What makes a minibinder fit a Mycoplasmoides transcriptional repressor: going through the mutants one at a time

The target is a transcriptional repressor from Mycoplasmoides, a protein that turns gene expression down; the chain used here may be just one domain of it. The binder is a 92-residue minibinder. All the structures here, and every gain, loss or tie in binding, are computed estimates, not measurements.

Target sequence: MKNNDILTFYLDEIKKSNLKLTNSRIEIIKCLINHDKWHTIDDIIQHLETTNKKKPNVASVYNVLHSLIKCKVVNAFLNTRNFKPLFNLRHKSHEHVYCFSFDNNKFITLPFDEELNQNIKHYFERNNFKINDFYVIANGMLSENEKKCK

Starting binder sequence: MSELEREHVELAKRRQAGDDSEEFARAMREFFARLYEETGIEKLGYDPKTNSVILRKPDPNASDDDEDGNNVVAVDFKDPDKGVEQFRKLLQ

Here is how the starting design sits. One of its strands runs along target residues Y62, N63 and H66: the binder's E42 hydrogen-bonds to H66, L44 rests against all three, and the backbone of Y46 hydrogen-bonds to Y62. Next to it, D47 touches V58, I54 covers A59 and Y62, and V72 covers A59 and N63. An acidic loop, D64 to D68, reaches target residues L19 to S24, the positive R25, and S60, N63 and V64. On the other side, R29 on a binder helix lies against F83. Each mutant below is built on the best design so far.

The first mutant is Y46M, in the binder strand that lines up with Y62. The old tyrosine's listed contact is a hydrogen bond from its backbone to Y62. If Y46M is introduced into the binder, binding to the target is predicted to improve, so this becomes the best design so far. M46 keeps the backbone bond, and nearby P48 now touches D42 and I45 of the target. The methionine side chain gains no contact of its own, so the likeliest reading is indirect: a flexible, nonpolar side chain may let the neighbouring loop settle closer.

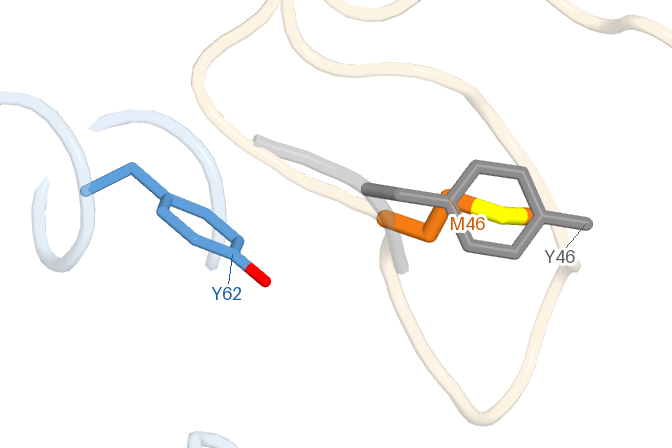
Close-up of Y46M with target residue Y62; the old side chain is gray, the new one orange and the target blue. Dashes in these pictures mark polar contacts in a single prediction; the description keeps to bonds found in a majority of the models.

Next comes the double mutant E67D/D76Y. E67, in the acidic loop, hydrogen-bonds to T22 and S24, lies against T22 and V64, forms a salt bridge with R25, and uses its backbone to bond N63. D76, in another loop, has no lasting contact with the target. What E67D/D76Y does to binding, by prediction, is leave it about as it was, and the best design so far stands. D67 keeps everything except the bond to S24, and Y76 still touches nothing. P48 loses its contacts with D42 and I45, while the binder's K49 no longer sits near the target's equally positive K55. The tie probably reflects the acid that remains opposite R25.

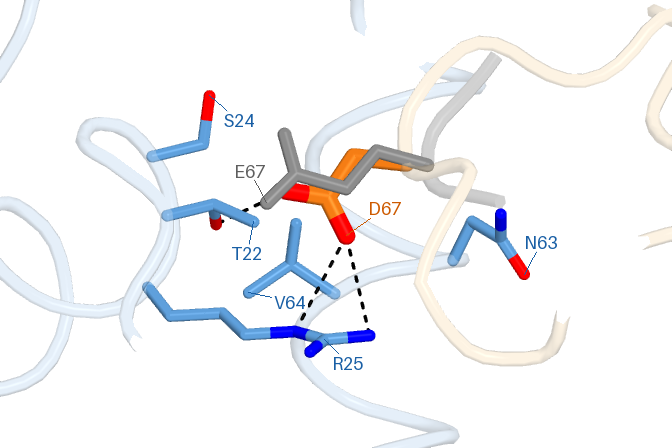
Close-up of E67D with target residues T22, S24, R25, N63 and V64.

P48I is a single replacement in the loop after the first strand. P48 rests against I41, D42 and I45 of the target. It is the P48I variant whose binding is assessed here, and that binding is predicted to be far weaker than that of the best design so far, which is kept. The model no longer settles on a dependable way of docking, so there are no new contacts to read. Isoleucine is nonpolar too, so greasiness alone evidently doesn't do the job; the rigidity of proline probably matters for holding this loop in shape.

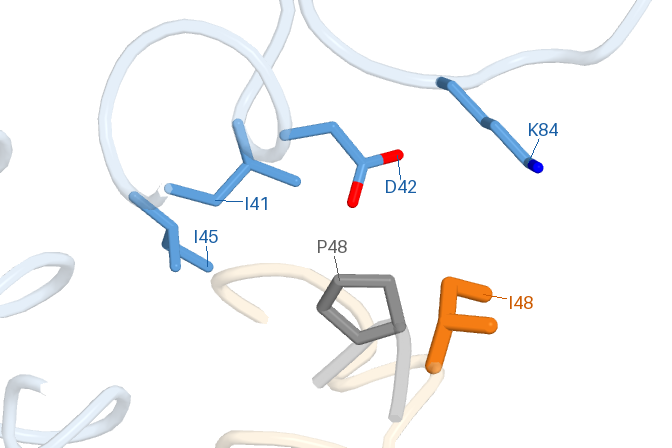
Close-up of P48I, laid onto the earlier design's pose, with target residues I41, D42, I45 and K84.

D64E sits at the start of the acidic loop. D64 bonds to R25 through its backbone and forms a salt bridge with the target's K70. If D64E is introduced into the binder, binding is expected to stay about the same, and the best design so far doesn't change. E64 makes both of the same contacts. That fits the chemistry, since the replacement is one carbon longer but carries the same negative charge.

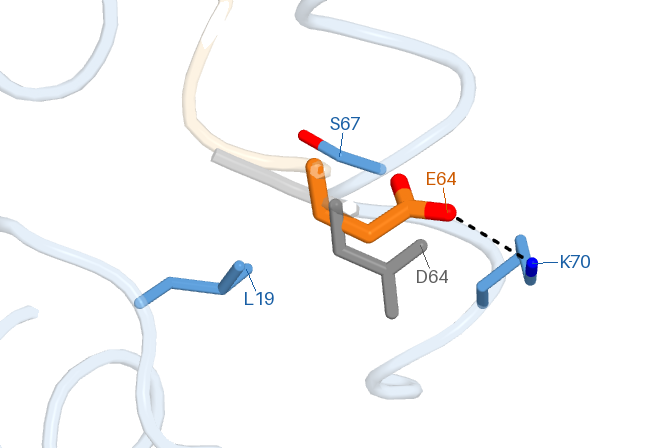
Close-up of D64E with target residues L19, S67 and K70.

At the other end of that loop is D68E. D68 hydrogen-bonds to S60 on the target. What D68E does to binding is, by the model's estimate, next to nothing, and the best design so far stays in place. E68 makes the same bond to S60. Either acid seems able to reach this small polar partner.

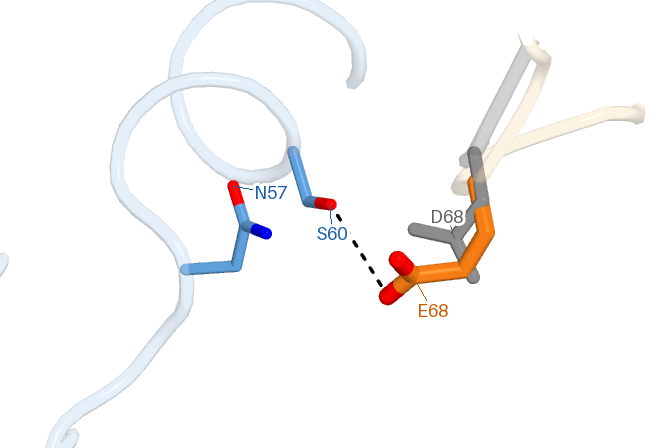
Close-up of D68E with target residues N57 and S60.

K43F is in the first strand, on the side facing target residues L78 and F83. K43 itself has no lasting contact there. It is the K43F variant whose binding is assessed here, and that binding is predicted to be stronger than that of the best design so far, so F43 is carried forward. The new ring lies against L78 and F83. Around it, the binder's A25 and M28 also reach F83, and R29 touches T80. A nonpolar aromatic side chain likely suits this greasy patch better than a charged lysine, and as the only replacement made, it can take the credit.

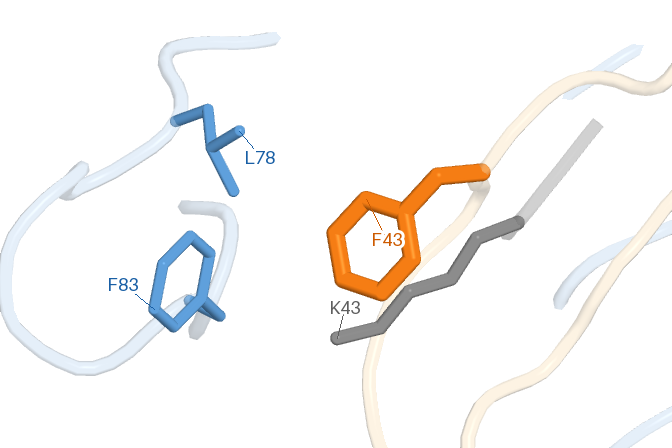
Close-up of K43F with target residues L78 and F83.

The mutant R29Q/N51D pairs a helix position with a strand position. R29 now lies against T80 and F83 and hydrogen-bonds to the backbone of T80, while N51 touches nothing on the target. If R29Q/N51D is introduced into the binder, binding is predicted to improve, and both replacements are carried forward. Q29 keeps the contact with T80 and F83 but loses the hydrogen bond, and D51 remains without a partner. The contacts therefore don't explain the gain. Perhaps an uncharged side chain rests more easily beside F83, but the two replacements can't be told apart here.

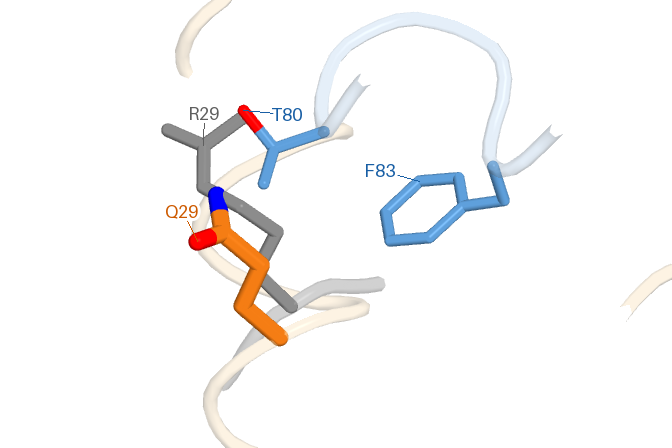
Close-up of R29Q with target residues T80 and F83.

D64E comes up again, now in this newer background, where D64 has only its salt bridge with K70. What D64E does to binding is again predicted to be close to nothing, and the best design so far is unchanged. E64 keeps the salt bridge and adds a backbone hydrogen bond to R25. The charge is the same as before, which probably counts for more than the extra length.

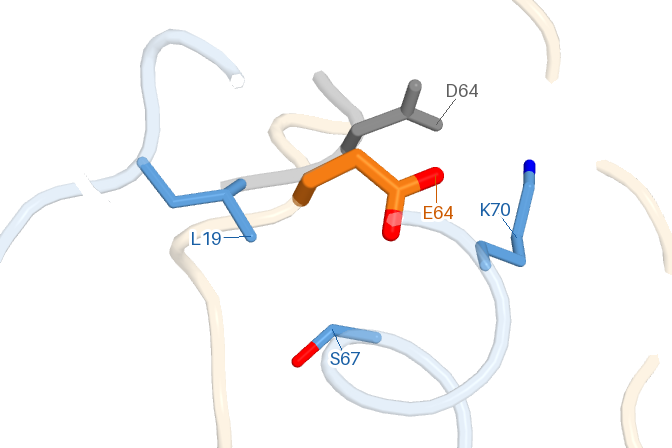
Close-up of D64E in the newer background with target residues L19, S67 and K70.

E67D/V72T joins the acidic loop to the strand that follows it. E67 hydrogen-bonds to T22, lies against T22 and V64, pairs with R25 and bonds N63 through its backbone; V72 covers A59 and N63. It is the E67D/V72T variant whose binding is assessed here, and that binding is predicted to be on par with that of the best design so far, which stays. D67 repeats all of E67's contacts, and T72 keeps V72's while adding a hydrogen bond to N63. Both replacements are close in size to what they replace, which may be why so little changes.

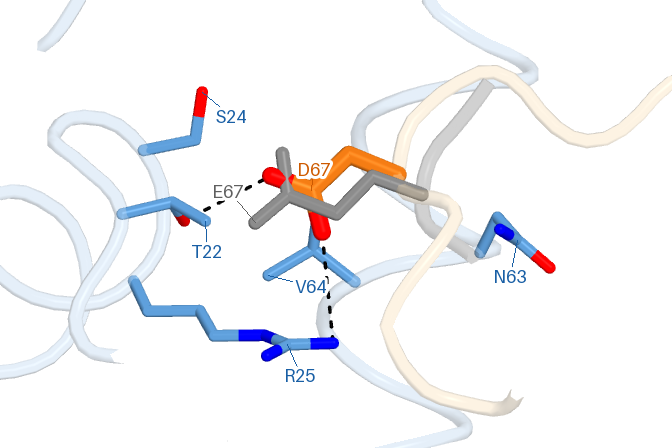
Close-up of E67D, from the mutant with V72T, with target residues T22, S24, R25, N63 and V64.

Now E67D by itself. E67 has the same contacts as in the previous mutant: T22, V64, R25 and N63. If E67D is introduced into the binder, binding is expected to stay about the same, so the best design so far is retained. D67 keeps the whole set. Here too the likely reason is that the negative charge facing R25 is preserved.

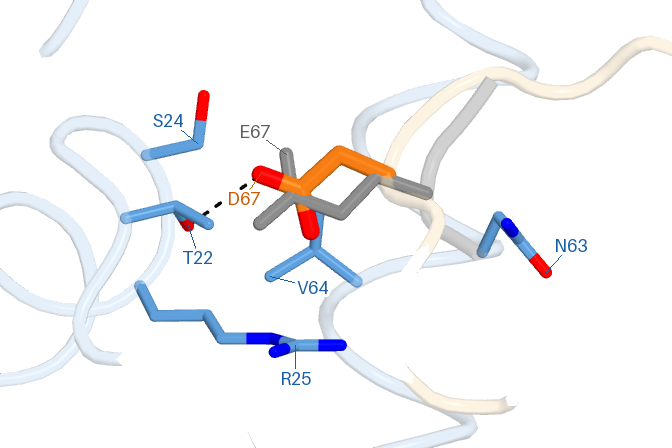
Close-up of E67D as a single replacement with target residues T22, S24, R25, N63 and V64.

M28A/F43H/D65I changes three places at once. M28 lies against F83, and F43 against L78 and F83. D65, in the acidic loop, touches L19 and K20, hydrogen-bonds to the backbone of K20 and forms a salt bridge with R25. What M28A/F43H/D65I does to binding is weaken it, according to the prediction, and the best design so far is kept. A28 and H43 have no lasting contacts. I65 still touches L19 and bonds R25 through its backbone, but the salt bridge is gone. Q29 also lets go of T80, and F32 and M46 let go of F83, while E22 reaches R81 and A25 reaches N82. Losing nonpolar cover over F83 and a charge pair at R25 could both hurt; the share of each is unknown.

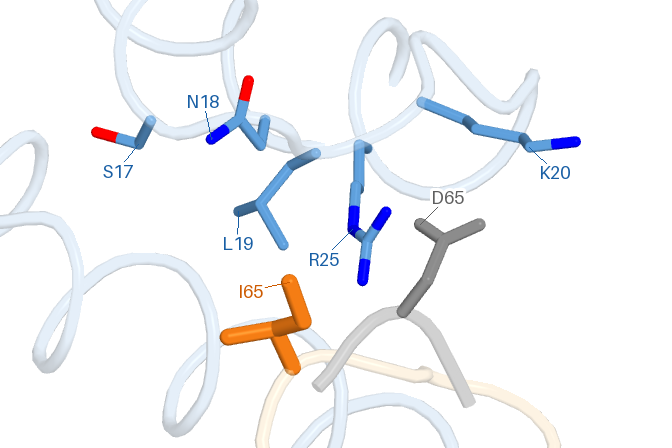
Close-up of D65I with target residues S17, N18, L19, K20 and R25.

G69P is at the end of the acidic loop. G69 only grazes N63. It is the G69P variant whose binding is assessed here, and that binding is predicted to be on par with that of the best design so far, which remains. P69 makes fuller contact with N63, but E67 loses its backbone hydrogen bond to the same residue. The gain and the loss may simply offset each other.

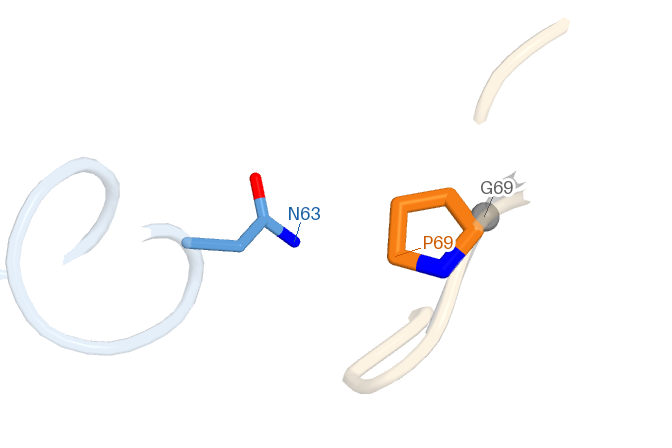
Close-up of G69P with target residue N63.

G45R is in the middle of the first strand. G45 lies close to Y62, F83 and P85, with only slight contact. If G45R is introduced into the binder, binding is predicted to weaken drastically, and the best design so far stays. The model finds no docking arrangement it can trust, so no new contacts can be described. A long, charged side chain probably doesn't fit where glycine, which has no side chain, sits so near the target.

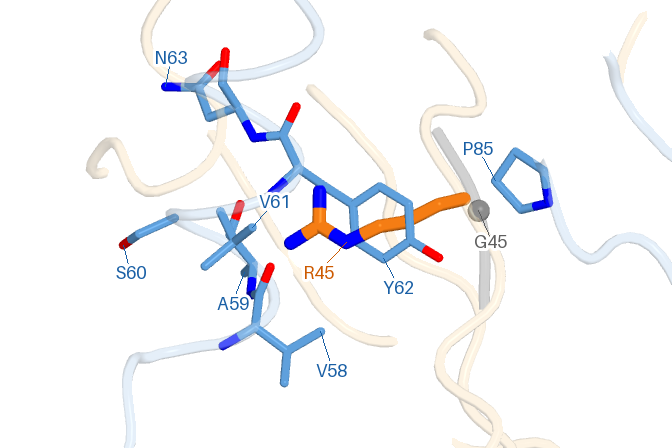
Close-up of G45R, laid onto the earlier design's pose, with target residues V58, A59, S60, V61, Y62, N63 and P85.

V72T is tried alone this time. V72 covers A59 and N63. What V72T does to binding is leave it about level, by prediction, and the best design so far holds. T72 keeps both contacts and adds a hydrogen bond to N63. Threonine is about the size of valine but more polar, so the added bond may be paid for by a less greasy surface.

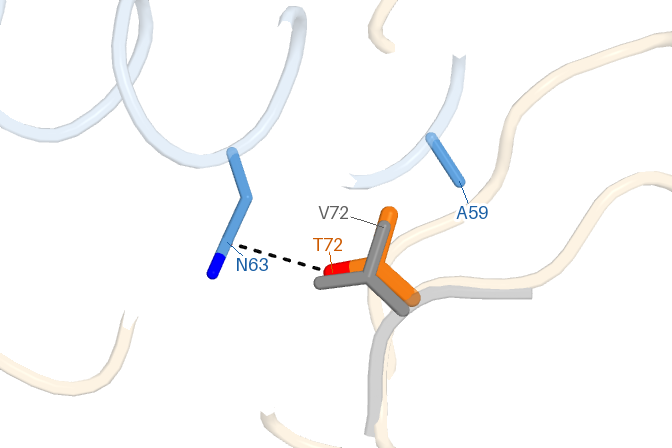
Close-up of V72T with target residues A59 and N63.

V53P/D65N/G69Y is another triple mutant. V53, in a strand, touches nothing on the target. D65 contacts L19 and K20 and forms a salt bridge with R25, and G69 only brushes N63. It is the V53P/D65N/G69Y variant whose binding is assessed here, and that binding is predicted to be stronger than that of the best design so far, so all three are carried forward. Y69 spreads over N57, A59, S60 and N63, while P53 and N65 have no lasting contacts. R15 now bonds the backbone of N82, and D66 bonds and touches T22. In exchange, I54 leaves A59, D64 loses its salt bridge with K70, and E67 loses its bond to T22. The broad tyrosine ring is a plausible source of the gain, but nothing here isolates it from the other two.

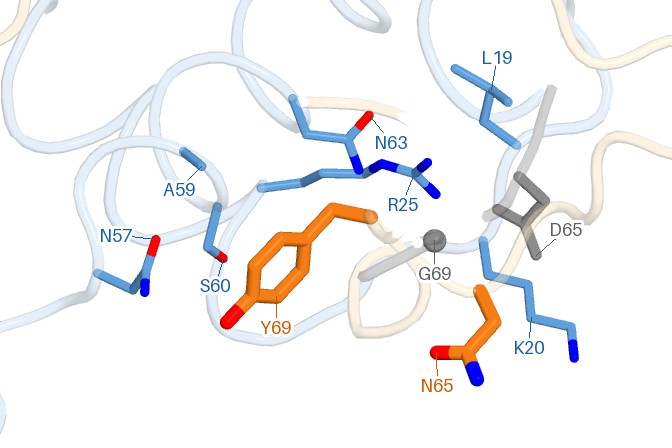
Close-up of G69Y and D65N with target residues L19, K20, R25, N57, A59, S60 and N63.

That last mutant is the overall best, predicted to bind far more strongly than the starting design. It carries Y46M, K43F, R29Q, N51D, V53P, D65N and G69Y.

Final binder sequence: MSELEREHVELAKRRQAGDDSEEFARAMQEFFARLYEETGIEFLGMDPKTDSPILRKPDPNASDNDEDYNNVVAVDFKDPDKGVEQFRKLLQ

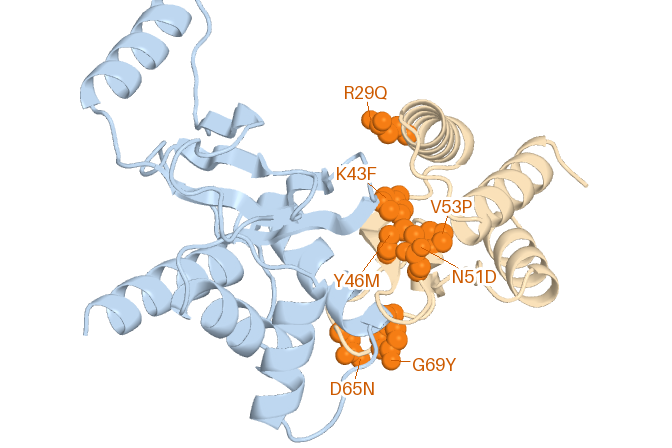
The whole final complex, with the target in pale blue, the binder in pale orange, and the side chains that differ from the start as orange spheres.

So what does this target want from a binder, going by the predictions? First, nonpolar cover around F83. In the final model, A25, M28, Q29, F32, F43 and M46 all gather there. Position 43 has the clearest support: phenylalanine helps when it is the only replacement, and the mutant with histidine there does worse, though two other replacements came with it. Methionine at 46 is favored over tyrosine, while its backbone holds on to Y62.

Second, negative charge facing K20 and R25. Aspartate and glutamate are interchangeable at 64, 67 and 68 in these predictions. Position 65 needn't be the acid that does the pairing: in the final model N65 is idle, and D64 takes over the contacts with L19, K20 and R25. Isoleucine at 65 appears only in a losing combination, so it is a caution, not a verdict.

Third, a close fit along A59, Y62 and N63. Valine and threonine serve equally well at 72. At 69, proline changes little, while a broad aromatic looks promising, with the doubt that tyrosine arrived in company.

What to avoid is clearest at two spots: keep proline at 48, beside I41 and D42, rather than isoleucine, and don't put a bulky, charged arginine in place of glycine at 45. The reasons behind R29Q/N51D and the role of V53P remain open, so those are best tested one replacement at a time.